Researcher: The surface this minibinder covers is a patch of helices and flanking loops on a bacterial SAM-dependent methyltransferase, where hydrophobic side chains mix with arginines and histidines.

The target sequence is: MRIDFHDACLRHFDDAERLFEVQRWANADHLFGISVECGLKCLMAAFGMKMEGDRPAEKADRVHTNRIWERYEAYRSGHGQGAHYALGADGNPFQNWDINQRYVHQGEFDHPYIAPHRAAAQEIRGLLKRAERDGFL

The starting binder is: MDLDEFTPNEREIFDIIANGYKISLEYAKWYSGTEDGVSAEEVEEQYRYLVRDNYQEFQDPEVKALFRQ

Computed backbone of the complex, before any changes:
Amino acid sequence: MRIDFHDACLRHFDDAERLFEVQRWANADHLFGISVECGLKCLMAAFGMKMEGDRPAEKADRVHTNRIWERYEAYRSGHGQGAHYALGADGNPFQNWDINQRYVHQGEFDHPYIAPHRAAAQEIRGLLKRAERDGFL
Amino acid sequence: MDLDEFTPNEREIFDIIANGYKISLEYAKWYSGTEDGVSAEEVEEQYRYLVRDNYQEFQDPEVKALFRQ
């Protein structure tokens, strides 16, 4: 089985958009978070994150979406092309996202809750498209 | 669970959600490393729980109304 963070980011984003369209807020948000995590790990690998088999070699890089922002910034800022891949100014918009929300009752999610997550997922997808054009992927 | 009672649209959305749970559980176990030590049996049991829970949510009339055009 071969991991592909690039394809996973794009595929999970598309699925999240399908769920968003039918107002399945909790499930859409779940996949938006997974899409962003895959996208950021894709870029981190392009910027030198080492892999151990199918996962990051460093334990500090084995984090989910809500905790990955600082790790991404470390790799991005240390790379000569990294300035073109800066994320938005105000920290991790997925700070309130958690992988275990897959077990949380759907009533805890609504459009205002997930809208910032969706916007950030669109931004990460855009950075992946830029990385394709720049030849990093 | 009786998935044959779903309309094609309901079934498509249900399958997207179920696949999302499977990906989430397998990704955490095999690729991200954040849930190291989770057995394949635990992953399968969690998957069945999440799919069954989602099936119950699809019985909600408000949820069904979103898919019936």

How do they fit together?

Modeller: The binder's first helix lies across target L19, V22, N27 and H30, and the following loop reaches target R55 and H64. Helix 2 covers target R102 and Y103, while helix 3 sits near target V22 and R24. All structures and outcomes here come from computational prediction, and none has been confirmed by experiment.

Researcher: What happens with I23→E in helix 1 and L66→I in helix 3?

Modeller: The mutant scores far above the start. Binder I23 only rests against target H12, whereas E23 also hydrogen-bonds to it and forms a salt bridge with target R11. Binder position 66 shifts its contact from target Q23 to V22. The new charge pair is a plausible source of the gain, though the substitutions are not separated. This mutant becomes the parent sequence, on which later substitutions are made.

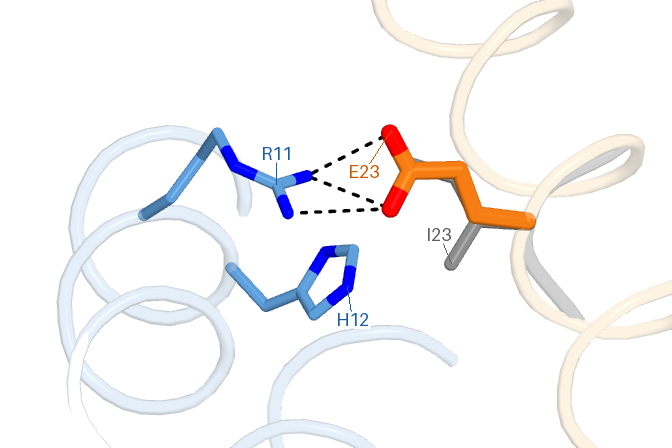
Binder I23→E beside target R11 and H12, with the old side chain gray, the new one orange and target residues blue. Here and below, any dashes link polar atoms that lie close in one sampled model; only those that persist from model to model count as bonds in the text.

Researcher: What about D53→R in helix 2?

Modeller: Predicted affinity is essentially unchanged. Binder D53 has no stable target contact, and arginine reaches far enough to hydrogen-bond to the backbone of target Y103. That bond brings no evident benefit here, so the parent sequence keeps D53.

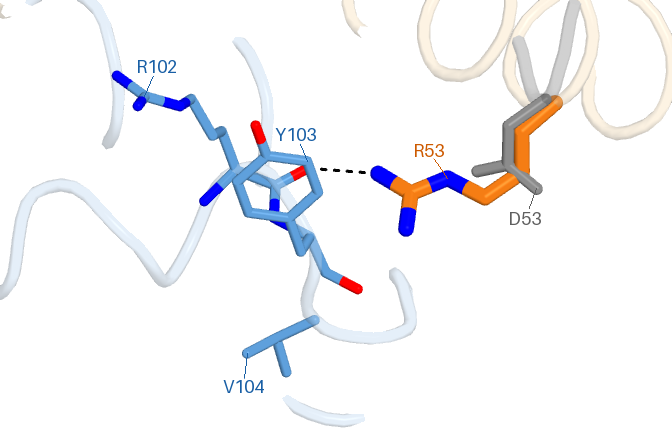
Binder D53→R with target R102, Y103 and V104.

Researcher: And Y21→F together with E23→P, both in helix 1?

Modeller: The modelled interaction gets much weaker. Binder F21 keeps the ring contacts with target H30 and R102 but lacks the hydroxyl for hydrogen bonding to target N27. Binder P23 only grazes target R11 and H12, giving up the salt bridge and hydrogen bond. Proline may also distort the helix, which would fit binder S24 and Y27 losing contacts too. Either substitution could contribute, and neither is kept.

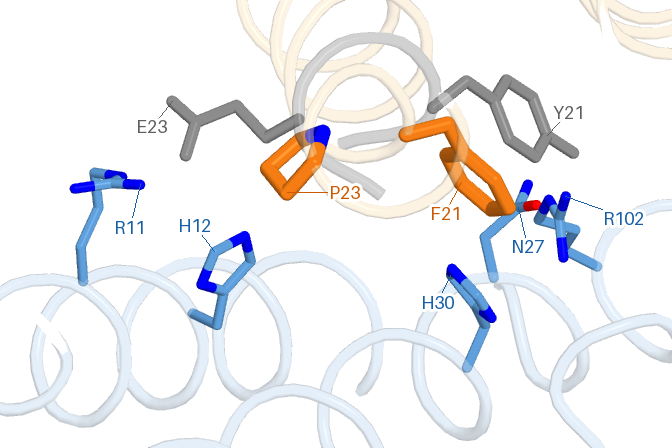
Binder Y21→F and E23→P with target R11, H12, N27, H30 and R102.

Researcher: How does F67→L in helix 3 fare?

Modeller: It is predicted to strengthen binding. Binder F67 lies against target V22 and R24, while leucine touches only V22. The smaller side chain may fit more comfortably, but the contacts alone do not explain the gain. L67 joins the parent sequence.

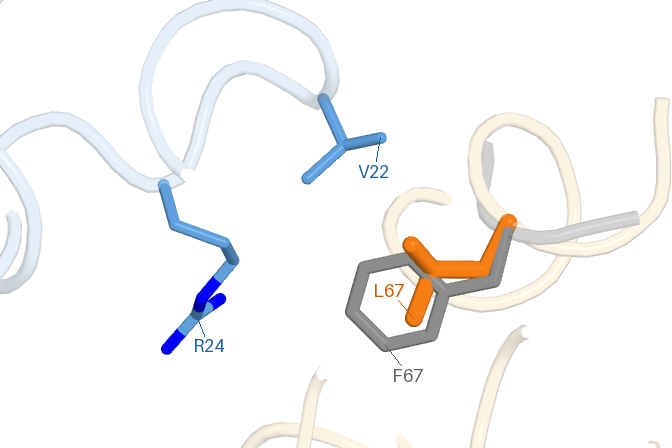
Binder F67→L near target V22 and R24.

Researcher: Suppose Y27→A in helix 1 is paired with S32→E in the loop.

Modeller: Predicted affinity decreases sharply. Binder Y27 nestles against target I3, F5 and E37 and hydrogen-bonds to target E37 and K41, and alanine retains none of this. Binder S32 hardly reaches the target, whereas E32 forms salt bridges with target R55 and R62. These apparently fail to make up for the tyrosine, although the pair cannot show whether E32 itself helps or hurts. Both are dropped.

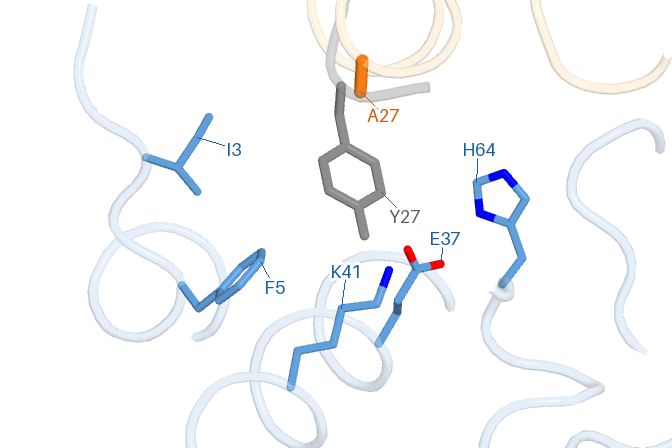
Binder Y27→A with target I3, F5, E37, K41 and H64.

Researcher: What does F58→D do in helix 2?

Modeller: It scores far below the parent sequence, which keeps F58. That ring leans on target R24. Aspartate might seem a natural partner for arginine, but the mutant cannot be placed reliably on the target, so its contacts are unknown. Perhaps the ring supports the binder's own fold as well as the interface.

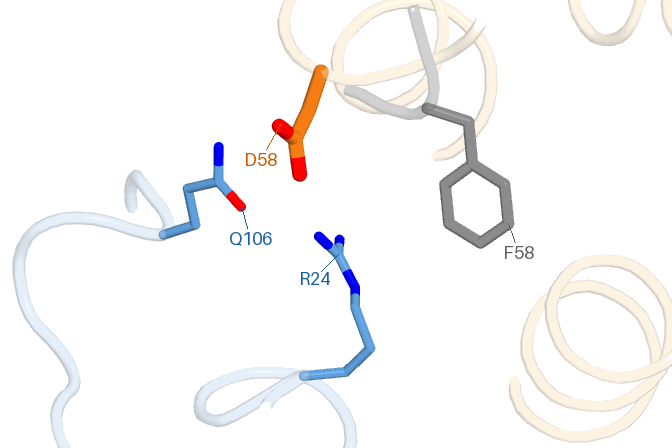
Binder F58→D, overlaid on the parent sequence's pose, with target R24 and Q106.

Researcher: And L50→M, in the same helix?

Modeller: The modelled interaction gets weaker, so L50 stays. Both side chains sit against target R102 and Y103, but the mutant loses hydrogen bonds from binder Q46 to target Y103 and from binder N54 to target N27. The longer, more flexible methionine may shift its neighbours along helix 2.

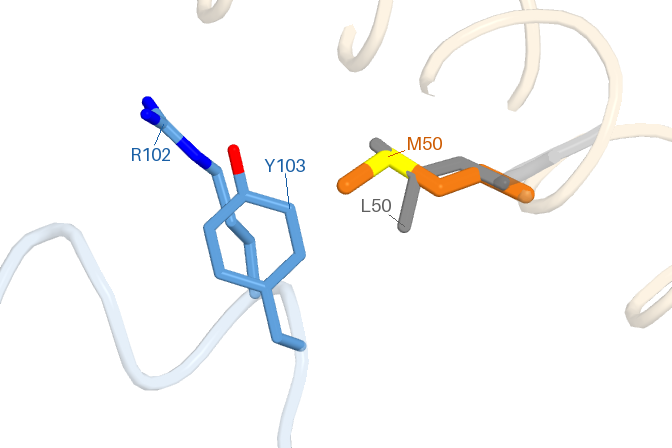
Binder L50→M beside target R102 and Y103.

Researcher: What is the effect of Y27→M?

Modeller: It is predicted to weaken binding and is not carried forward. Methionine finds contacts with target I34, E37 and C38, but gives up tyrosine's hydrogen bonds to target E37 and K41 and its contact with target I3 and F5. This partly charged site seems to prefer a ring with a polar tip over hydrophobic bulk alone.

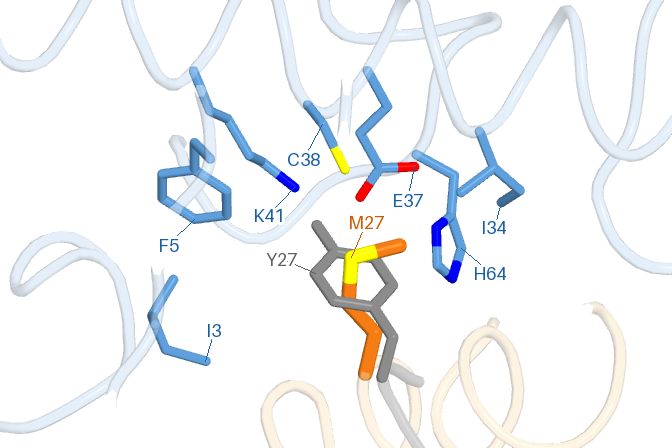
Binder Y27→M with target I3, F5, I34, E37, C38, K41 and H64.

Researcher: How about T34→L in the loop with L67→K in helix 3?

Modeller: Predicted affinity decreases greatly, and neither is kept. In the parent sequence, binder T34 hydrogen-bonds to target H64 and binder L67 touches target V22. The mutant's placement is too uncertain to read contacts from. Leucine lacks threonine's hydroxyl, and lysine would bring charge to a hydrophobic contact, so either could be responsible.

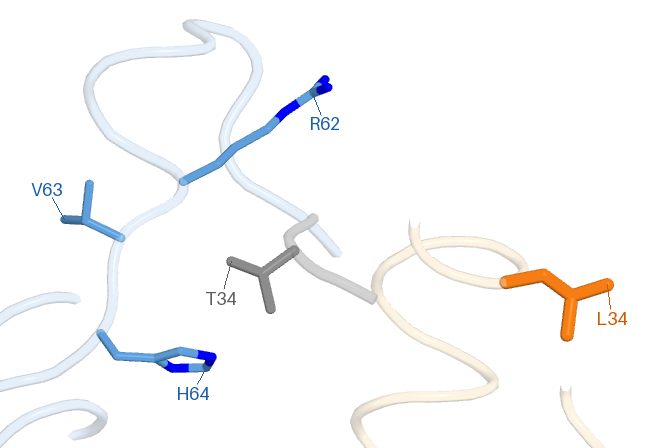
Binder T34→L, overlaid on the parent sequence's pose, with target R62, V63 and H64.

Researcher: What follows from E23→R?

Modeller: This mutant scores below the parent sequence. Arginine still lies against target H12, but the salt bridge to target R11 gives way to neighbouring positive charges. Repulsion is a likely cost, suggesting that the sign of the charge matters here. E23 stays.

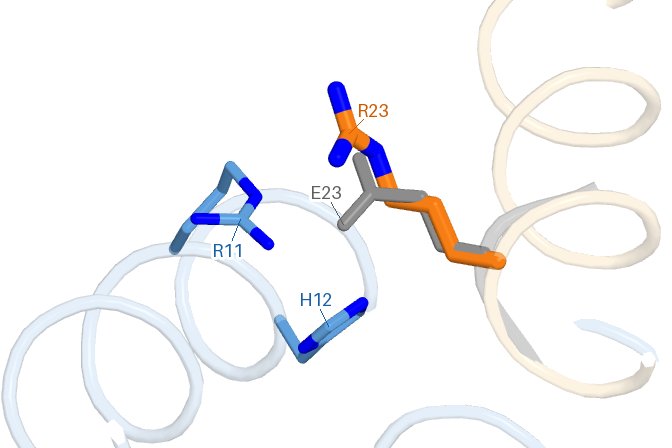
Binder E23→R beside target R11 and H12.

Researcher: What does D53→R do now that the parent sequence carries L67?

Modeller: The modelled interaction gets stronger. Where binder D53 has no lasting contact, R53 hydrogen-bonds to the backbone of target R102 and Y103 and rests against Y103. Arginine's long reach and hydrogen-bond donors suit exposed backbone carbonyls. This fuller engagement may be why a previously neutral substitution now helps, though the contacts do not reveal how L67 influences it. R53 enters the parent sequence.

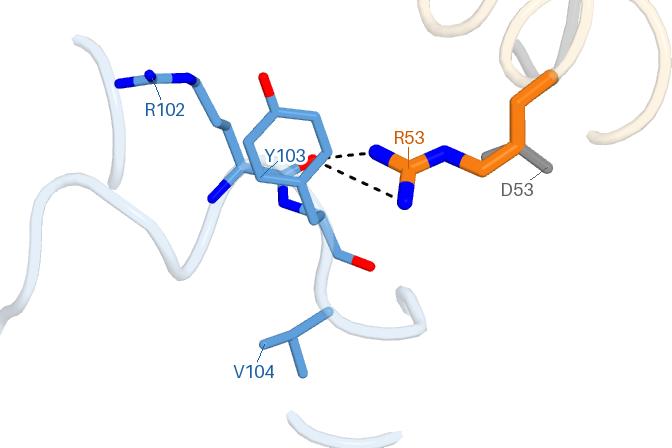
Binder D53→R near target R102, Y103 and V104.

Researcher: And Y27→A on its own?

Modeller: Predicted affinity decreases, so Y27 remains. Alanine loses the hydrogen bonds to target E37 and K41 and the packing against target I3 and E37. Binder Y31 picks up target F5, apparently without compensating. Together with the methionine mutant, this points to tyrosine itself being valuable.

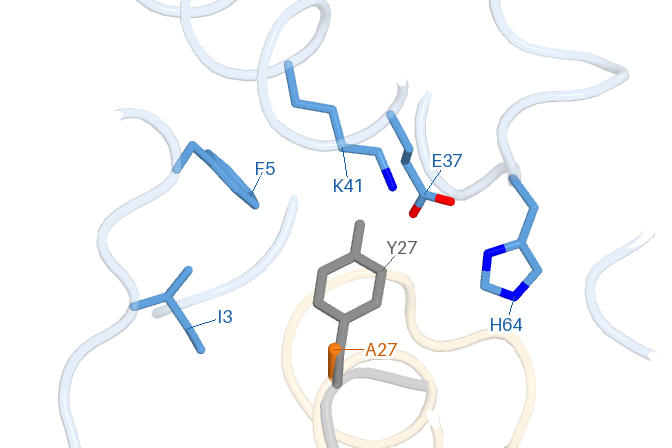
Binder Y27→A among target I3, F5, E37, K41 and H64.

Researcher: What about I13→W in helix 1 combined with E57→H in helix 2?

Modeller: The pair is predicted to weaken binding severely and is discarded. Binder I13 fits against target R18, L19 and V22, while binder E57 forms a salt bridge with target R24 and touches target Q106. No dependable arrangement emerges for the mutant. Tryptophan may be too bulky, and histidine lacks the negative charge, but their effects cannot be told apart.

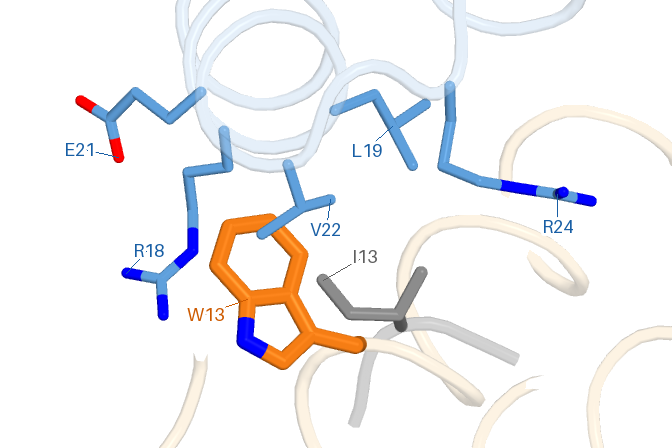
Binder I13→W with target R18, L19, E21, V22 and R24.

Researcher: How does S24→L in helix 1 compare?

Modeller: It scores far below the parent sequence, which retains S24. Serine sits against target H30 and hydrogen-bonds to it. Leucine loses that bond while touching target H30, I34, I99 and R102, and the contacts of binder Y27 and Y31 rearrange. Its bulk probably disturbs the seating of the helix, so touching more of the target need not mean fitting better.

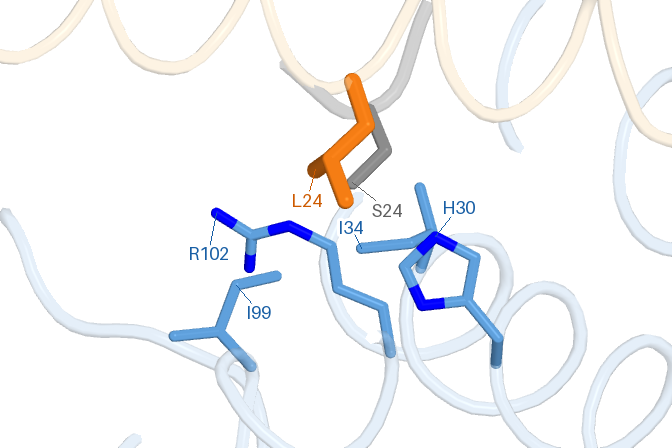
Binder S24→L with target H30, I34, I99 and R102.

Researcher: And Q56→R in helix 2?

Modeller: The modelled interaction stays about the same. Neither side chain makes a persistent target contact, which probably explains why the added charge matters so little. The parent sequence keeps Q56.

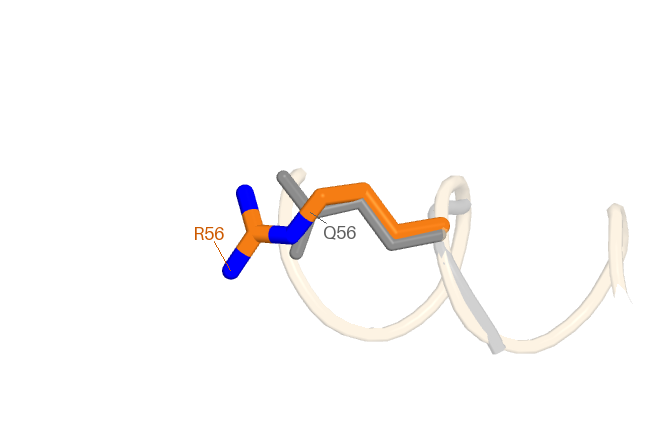
Binder Q56→R, with no target residue near enough to draw.

Researcher: What does G20→V do in helix 1?

Modeller: Predicted affinity decreases steeply, so G20 stays. Glycine only brushes target L31, whereas valine presses against it. Meanwhile, binder I13, E23 and S24 lose their packing against target L19, H12 and H30, respectively. Having no side chain likely lets the helix lie close, and valine may wedge it away.

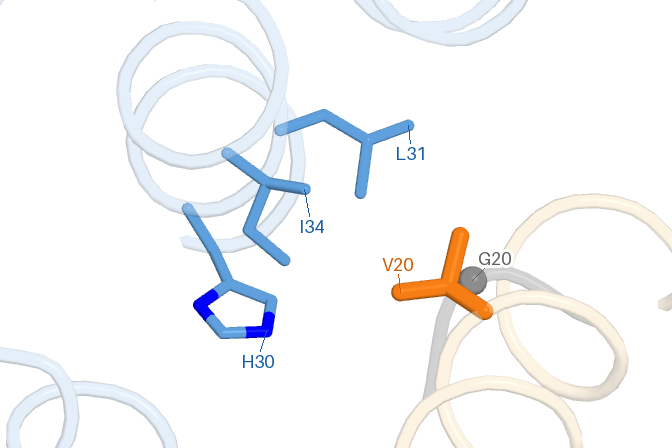
Binder G20→V near target H30, L31 and I34.

Researcher: Which design ranks highest overall?

Modeller: The mutant carrying I23→E, D53→R, L66→I and F67→L scores far above the start and has a confidently predicted interface.

Its sequence is: MDLDEFTPNEREIFDIIANGYKESLEYAKWYSGTEDGVSAEEVEEQYRYLVRRNYQEFQDPEVKAILRQ

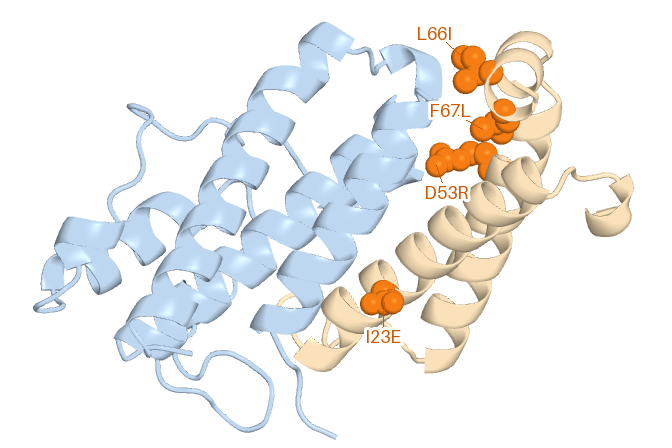
The whole final complex, with the target pale blue, the binder pale orange and side chains that differ from the start as orange spheres.

Researcher: So what does this target want from a binder?

Modeller: The predictions favor a closely seated first helix, with glycine at binder position 20 over target L31 and a small hydrogen-bonding serine at 24 against target H30. They prefer glutamate at 23 facing target R11, and tyrosine at 27 reaching target E37 and K41. Binder I13, I16 and I17 cover target L19, while binder Y21, T34 and E57 make polar contacts with target N27, H64 and R24, respectively, though none of these is varied alone.

On the binder's other helices, the predictions favor leucine at 50 against target R102 and Y103, and arginine at 53 bonding to their backbone, at least alongside binder L67. They also favor phenylalanine at 58 against target R24 and aliphatic side chains near target V22, most clearly leucine at 67. They argue against bulk at binder positions 20 and 24, positive charge and probably proline at 23, alanine or methionine at 27, methionine at 50 and aspartate at 58.